Target, a CHRD domain-containing protein from Flavobacteriia (possibly a single domain of it): MMKYFNAFASTTAKLTLALAISLGMASCSKDDDMKEDPKQSMTYNYAFSDAYSGSHANNFSAKMEVEEIDDNSSKITVTLMNTMDGEMYMVHAHDAADPANTPNGTPYNETPNSNVFVQMGTGNGGTITLSQTANMSYEDITANYEAFFVVHDPTQSISTTDISTYLVVGAFAR

Starting minibinder, 69 residues: QKLTKQQRERVVYQGEFLVNLKRNGRLDVNNFTIEGMRKLISNLKQVDPEMTEAIDLAEEVLKQLEAQQ

Folding the sequences together gives this model.
């Protein structure tokens, strides 16, 4: 029996949308009747962590794609490359910490943010993909959300405090 | 197949997390493999057979994966 902790970060931020250059290429030019801008997406690459200390092969890496769904949600697709066959990979978003949420002195909230990305998947000896709908807008994820992207080592216990056990650790969606 | 304390903790975490994914509408069966799900089911039954929601869900996921073959 394990307790799940949800961390909520309430951030009111004004984003200047770098709106859709593709909007100007549409065959339609009626601005009065435009109901919806084209959905945005971005891809981010994450190398194997220099801080890692363990037995996992260091050719492992990750990629993240963030795709806009609507004003309040995004689809996040994580690709893991050079996975171990049969091992269960845990992939987490961790909010940037404030002092009240870092009981062990980490720079991040030690409870992963399941509203953004907390997923699990089985390695196949090569490339796998994991996806989740995040309850956060594309603009917030890509511009305002200060967080870490973590891929845990499936051959070690999950640690929320020991960065040397992470295969990947980097700024989320950056 | 004797699991260490650390391995048992990982297995419990995996089972509870699978249930959480389902409850929050975020479970994607294609994130898993047949072999991985069979291993999880076997380990859950060994570590804590009373985790029936997790075990039943894992068996449901396995059944869906097998049907896709």
């Amino acid at each position: 029996m394990m307790k799940y902790f949800n961390a909520f970060a309430s951030t009111t931020a004004k984003l200047t949308l770098a709106l859709a250059i593709s909007l100007g290429m549409a065959s339609c030019s009626k601005d009065d009747d435009m109901k919806e801008d084209p959905k945005q997406s971005m891809t981010y690459n994450y190398a194997f962590s220099d801080a890692y200390s363990g037995s996992h092969a260091n050719n492992f890496s990750a990629k993240m794609e963030v795709e806009e769904i609507d004003d309040n949600s995004s689809k996040i697709t994580v690709t893991l490359m050079n996975t171990m066959d049969g091992e269960m990979y845990m992939v987490h978003a961790h909010d940037a910490a404030d002092p009240a949420n870092t009981p062990n002195g980490t720079p991040y909230n030690e409870t992963p943010n399941s509203n953004v990305f907390v997923q699990m998947g089985t390695g196949n000896g090569g490339t796998i993909t994991l996806s989740q709908t995040a309850n956060m807008s594309y603009e917030d994820i890509t511009a305002n959300y200060e967080a870490f992207f973590v891929v845990h080592d499936p051959t070690q216990s999950i640690s929320t405090t020991d960065i040397s056990t992470y295969l990947v650790v980097g700024a989320f969606a950056r | 197949q004797k699991l260490t304390k650390q391995q048992r903790e990982r297995v419990v975490y995996q089972g509870e997390f699978l249930v959480n994914l389902k409850r929050n509408g975020r479970l994607d069966v294609n994130n898993f493999t047949i072999e991985g799900m069979r291993k999880l089911i076997s380990n859950l039954k060994q570590v804590d057979p009373e985790m029936t929601e997790a075990i039943d869900l894992a068996e449901e996921v396995l059944k869906q994966l097998e049907a896709q073959q």

The site lay mainly on target strands, where M88, M90 and M120 formed a hydrophobic patch next to polar Q119 and T122, with loops around D85 and Q156 at its margins. The binder laid its first helix across the methionines, ran the following loop along target Q119 to T122, and reached target M88 with its second helix. All structures and binding outcomes described here came from computational prediction, and none was measured. Each design was made from, and compared with, the best one so far, called the working design.

## Design 1: L40→R

Binder L40, in the second helix, rested against target M88. Its replacement with arginine was predicted to be damaging. No reliable binding pose emerged, plausibly because a charged group was a poor partner for the nonpolar methionine.

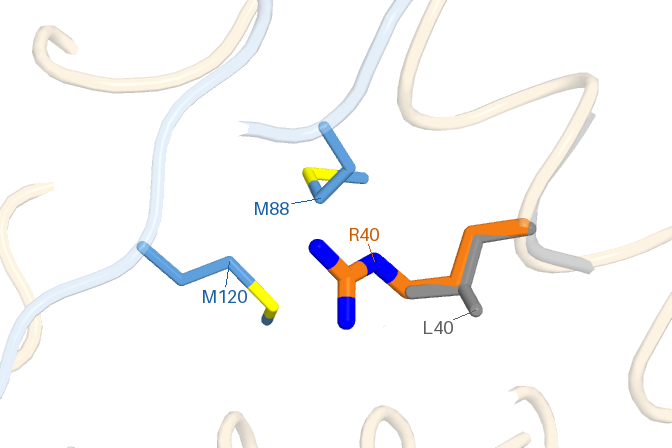
L40→R overlaid on the earlier pose, with the old side chain gray, the new one orange and target M88 and M120 blue. These views use one predicted model apiece and draw its polar contacts as dashes; the discussion ignores those that don't recur across predictions.

## Design 2: E16→V and N31→I

Binder E16, in the first helix, had no consistent target contact. In the loop, N31 hydrogen-bonded to target Q119, paired backbones with T122 and touched L130. Together the replacements were predicted to be damaging, and the binder could not be placed with confidence. Isoleucine lacks a hydrogen-bonding side chain, a possible cause, although the two effects were not separated.

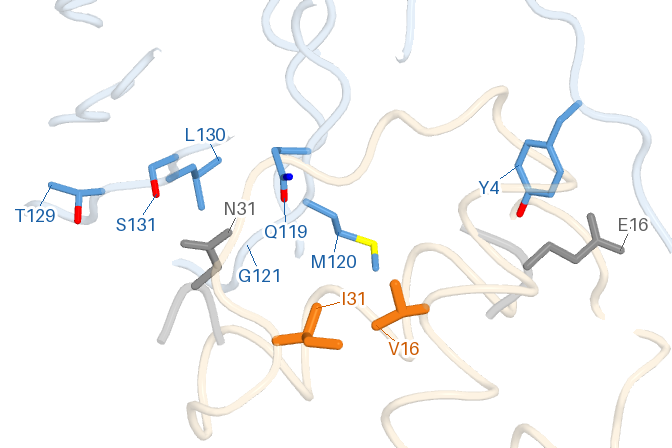
N31→I and E16→V overlaid on the earlier pose, with target Q119, M120 and L130.

## Design 3: T33→L

The binder's loop residue T33 lay against target T122. Leucine here was predicted to be damaging and left the pose uncertain. A small polar residue may have suited this strand better than a larger hydrocarbon.

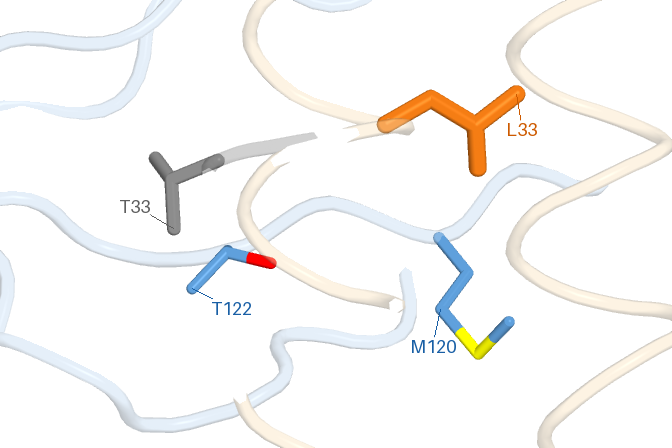
T33→L overlaid on the earlier pose, beside target M120 and T122.

## Design 4: G36→Q

G36, in the binder's second helix, only grazed target M88 and T122. The prediction for glutamine was damaging, with no dependable pose. Glycine's lack of a side chain may have let the helix approach closely.

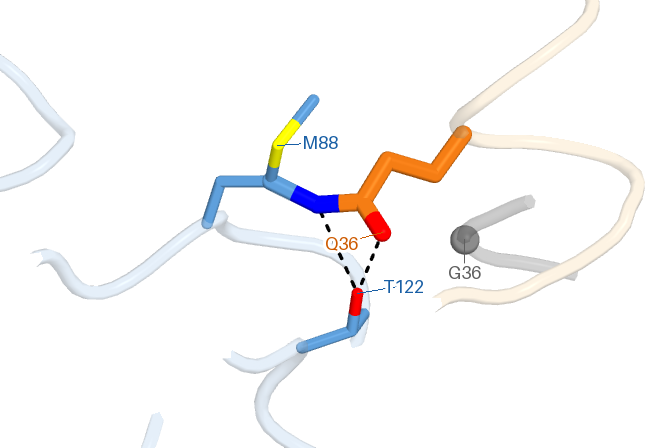
G36→Q with target M88 and T122.

## Design 5: N31→M

Binder N31, which contacted target Q119, T122 and L130, was now replaced alone. Methionine was predicted to be damaging, and no clear binding arrangement was found. It could in principle pack against target L130, but probably could not supply the polar bonding of the asparagine amide.

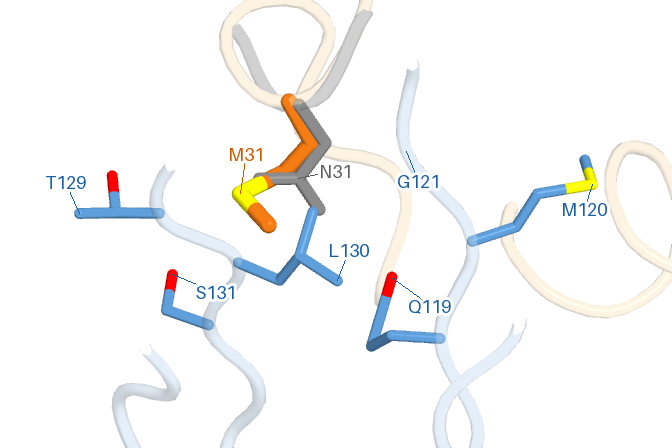
N31→M overlaid on the earlier pose, near target Q119, M120 and L130.

## Design 6: E9→R and L40→Q

Binder E9, in the first helix, made no regular contact, whereas L40 touched target M88. This pair was predicted to be damaging and gave no trustworthy pose. As with L40→R, lost hydrophobic packing was a reasonable explanation, though the charge reversal at position 9 may have contributed.

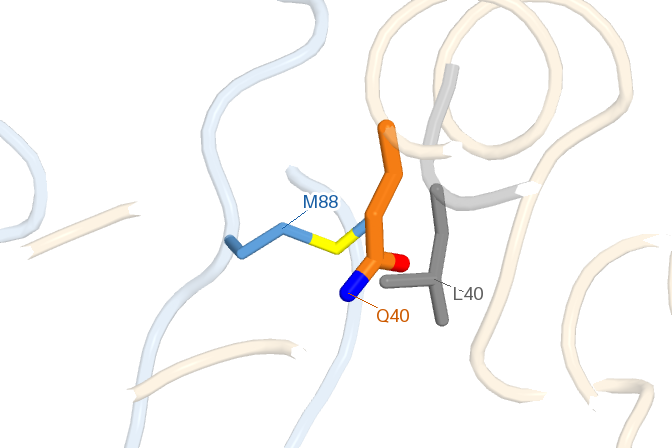
L40→Q beside target M88.

## Design 7: F32→H

From the binder's loop, F32 nestled against target M88, M120 and G121. Histidine was predicted to be damaging, leaving the binder's position unresolved. Its smaller, more polar ring probably matched the two methionines less well.

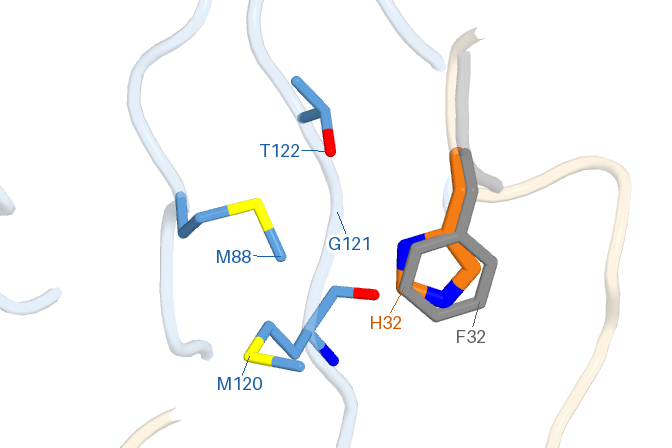
F32→H among target M88, M120, G121 and T122.

## Design 8: L18→Q

L18, in the binder's first helix, leaned on target M120. Replacing it with glutamine was predicted to be damaging, so the starting sequence remained the working design. No convincing pose was obtained, perhaps because an amide was costly to bury against methionine.

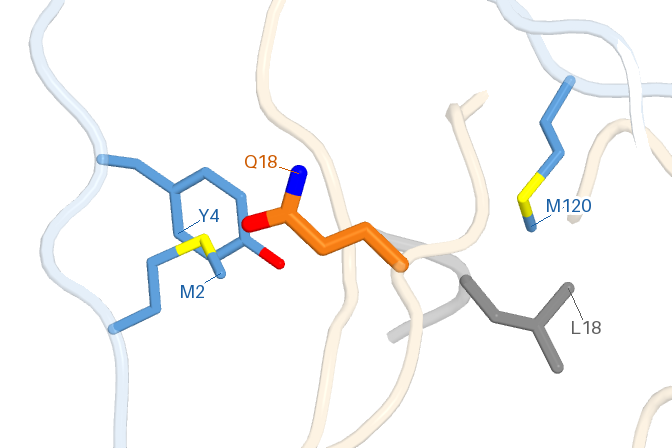
L18→Q overlaid on the earlier pose, with target M2, Y4 and M120.

## Design 9: Q14→E

Binder Q14, in the first helix, lay across target M88 and M90. Glutamate was predicted to be strongly advantageous and entered the working design.

E14 kept the same packing partners, and the gains appeared elsewhere. Binder R10 formed hydrogen bonds to the backbone of target M88 and Q156, and binder F17 reached target H92. Lying about one helical turn from R10, the new carboxylate may have held that arginine in a useful orientation.

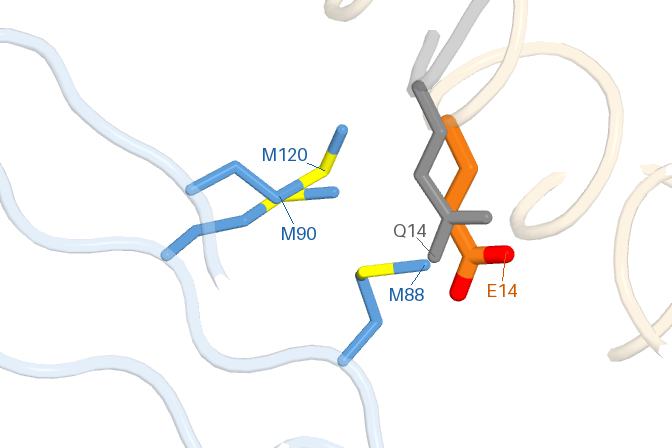
Q14→E with target M88, M90 and M120.

## Design 10: R26→Y

In the binder's loop, R26 bonded through its backbone to target Q119 and rested on Q132. Tyrosine was predicted to be damaging. Both contacts survived, while binder F17 lost touch with target H92. The local contacts did not explain the result.

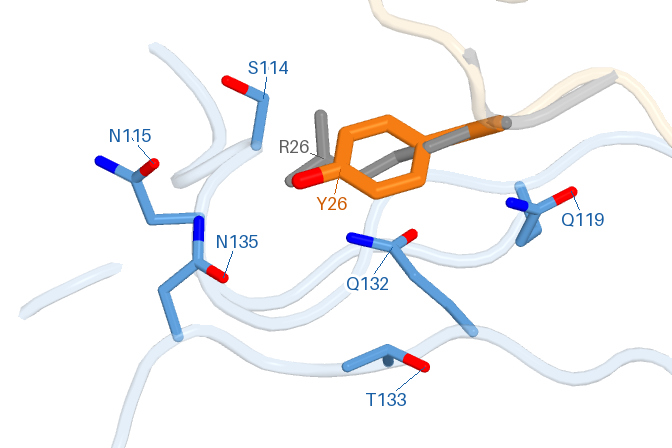
R26→Y near target S114, Q119 and Q132.

## Design 11: K39→Q

In the working design, K39 of the second helix formed a salt bridge with target E87. The change to glutamine was predicted to be severely damaging, and the complex could no longer be modelled reliably. A neutral amide cannot balance a carboxylate's charge, suggesting that the ion pair helped to anchor this helix.

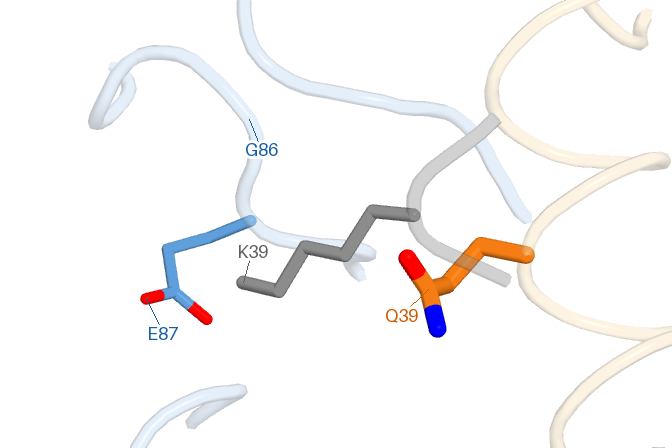
K39→Q beside target G86 and E87.

## Design 12: Q6→N and F17→T

Both replacements fell in the binder's first helix, where Q6 brushed target S157 and F17 spread over target M90, H92, V118, Q119 and M120. The combination was predicted to be advantageous, and both were carried forward.

N6 made a backbone hydrogen bond to target S157, while T17 retained only the contact with M120. A smaller residue at position 17 may have let the helix settle differently, but neither replacement could be credited alone. The broad footprint of phenylalanine was dispensable in this setting.

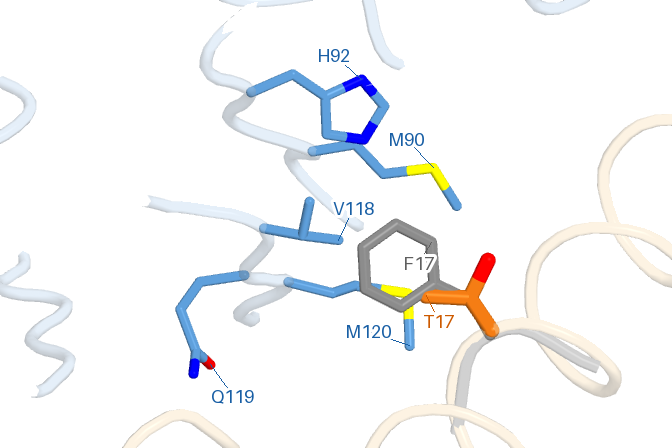
F17→T with target M90, H92, V118, Q119 and M120.

## Design 13: E35→L

E35, in the binder's second helix, held its negative charge close to that of target D85. Leucine was predicted to be advantageous and joined the working design. It packed against target G86, so the benefit probably came from relieved repulsion, the new nonpolar contact, or both.

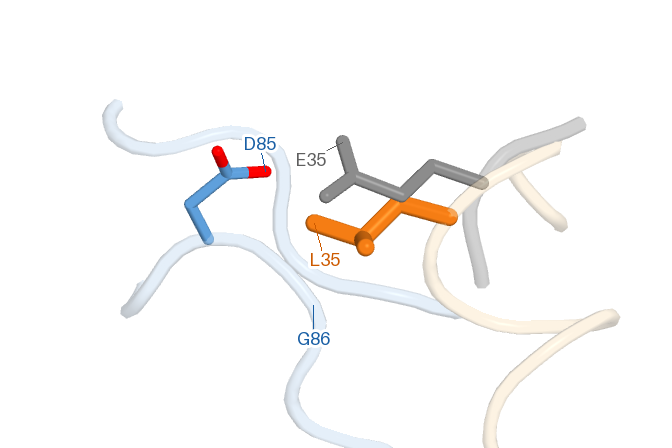
E35→L beside target D85 and G86.

## Design 14: E14→A and N31→D

Binder E14 by now touched target M88, M90 and M120. Binder N31 hydrogen-bonded to target Q119 and the backbones of M120 and T122, and lay against L130. The double replacement was predicted to be damaging.

A14 only skimmed target M90 and M120, and D31 kept T122 and L130 but lost the bonds to Q119 and M120. Binder R10 also lost its bonds to the target backbone at D153 and Q156, as did binder R26 at target S114. The R10 losses fitted a role for E14 in positioning it, although either replacement could have driven the outcome.

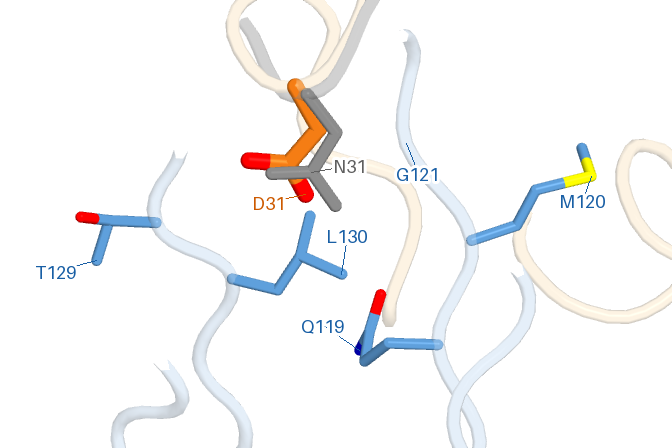
N31→D with target Q119, M120 and L130.

## Design 15: V29→K and N31→K

Within the binder's loop, V29 had no lasting target contact, while N31 engaged target Q119, M120, T122 and L130. Introducing both lysines was predicted to be highly damaging.

K29 likewise found no steady partner. K31 kept target T122 and L130 and gained hydrogen bonds to T129, but gave up Q119 and M120. Binder R26 also lost its backbone bond to target Q119. New bonds apparently did not compensate for the original network, though an effect of K29 could not be excluded.

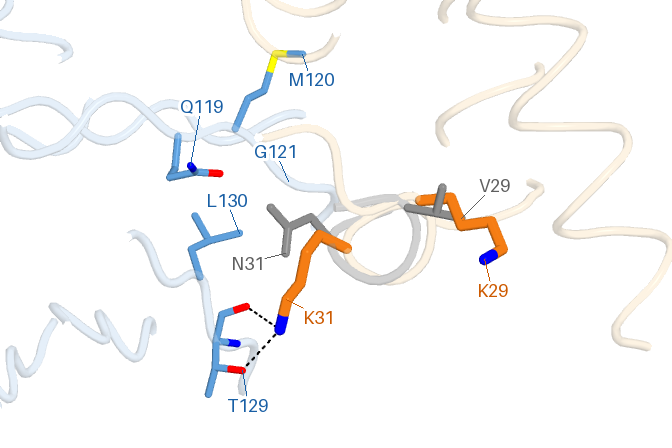
N31→K and V29→K with target Q119, M120, T129 and L130.

## Design 16: Q7→E and R26→E

Binder Q7, in the first helix, lacked a stable target partner. Binder R26 bonded to the backbone of target S114, alongside its Q119 and Q132 contacts. The two glutamates were predicted to be tolerated, with essentially no change, and were not adopted. E7 remained free, and E26 lost only the S114 bond. The bond to target Q119 used the binder's backbone, which probably explained why it survived the charge reversal.

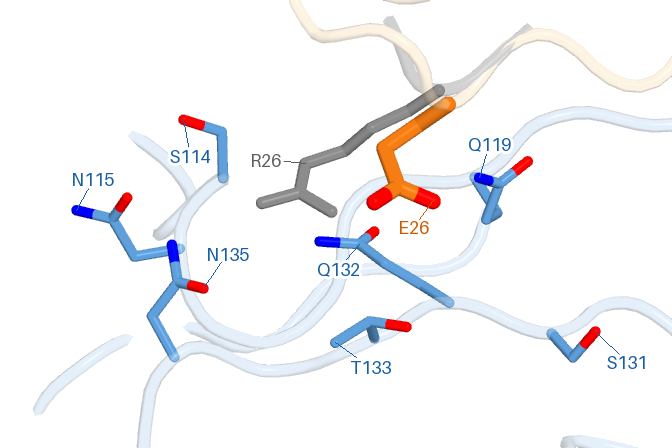
R26→E near target S114, Q119 and Q132.

## Design 17: N31→D

Binder N31, with its bonds to target Q119, M120 and T122, was changed to aspartate while E14 stayed in place. This replacement was predicted to be severely damaging and yielded no credible pose. Aspartate resembles asparagine in shape, but its charged side chain cannot donate hydrogen bonds, pointing to the amide as the important feature. The contacts did not explain why it fared less badly alongside E14→A.

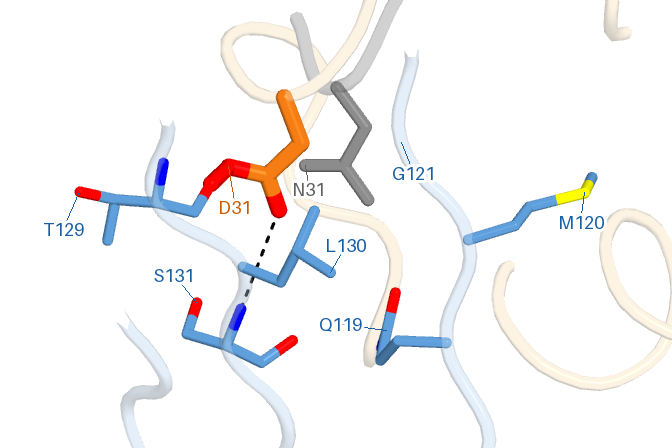
N31→D beside target Q119, M120, G121 and L130.

## Design 18: R26→K and K39→R

Binder R26 contacted target S114, Q119 and Q132, and binder K39 paired with target E87. Exchanging these basic residues was predicted to be tolerated, with a neutral effect overall, and the working design was kept. K26 held on to target Q119 and Q132 and bonded to the backbone of T133 instead of S114. R39 preserved the salt bridge and added a bond to the backbone of target G86. Positive charge thus seemed to matter more at position 39 than which residue supplied it.

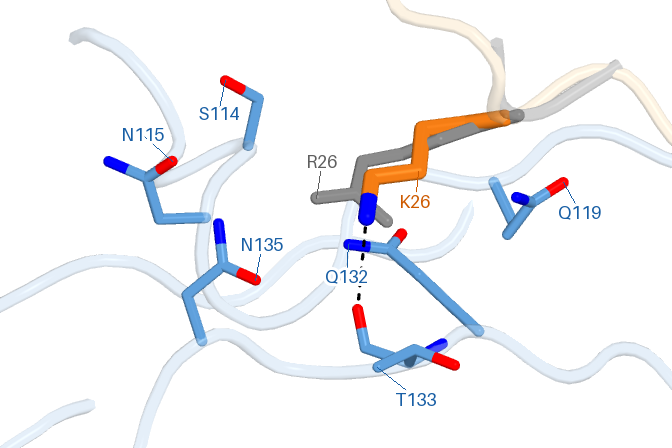
R26→K with target S114, Q119, Q132 and T133.

## Final design and target preferences

The best overall was design 13, which carried Q6→N, Q14→E, F17→T and E35→L. Its interface was modelled with confidence, and the replacements together were predicted to be strongly advantageous over the start.

Final sequence: QKLTKNQRERVVYEGETLVNLKRNGRLDVNNFTILGMRKLISNLKQVDPEMTEAIDLAEEVLKQLEAQQ

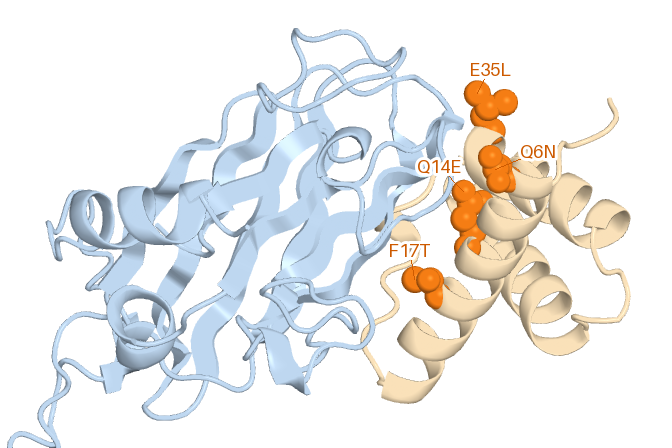
The whole final complex, with the target pale blue, the binder pale orange and side chains that differ from the start as orange spheres.

The predictions favored a binder that covered target M88 and M120 with hydrophobic L18, F32 and L40, and kept nearby T33 and G36 small. In the binder's loop they favored asparagine at position 31, bonded to target Q119 and the adjoining backbone. In its first helix they favored glutamate at 14, with R10 reaching the target backbone, and N6 with T17 as a pair. At the target's acidic edge, they preferred uncharged leucine at binder position 35, near target D85, and lysine or arginine at 39, opposite target E87. Binder position 26 accepted lysine or glutamate within paired replacements, but not tyrosine alone.

The changes to avoid, by these predictions, were polar or charged residues at binder positions 18, 32 and 40, added bulk at 33 or 36, negative charge beside target D85, loss of the positive charge facing target E87, and every tested replacement of binder N31.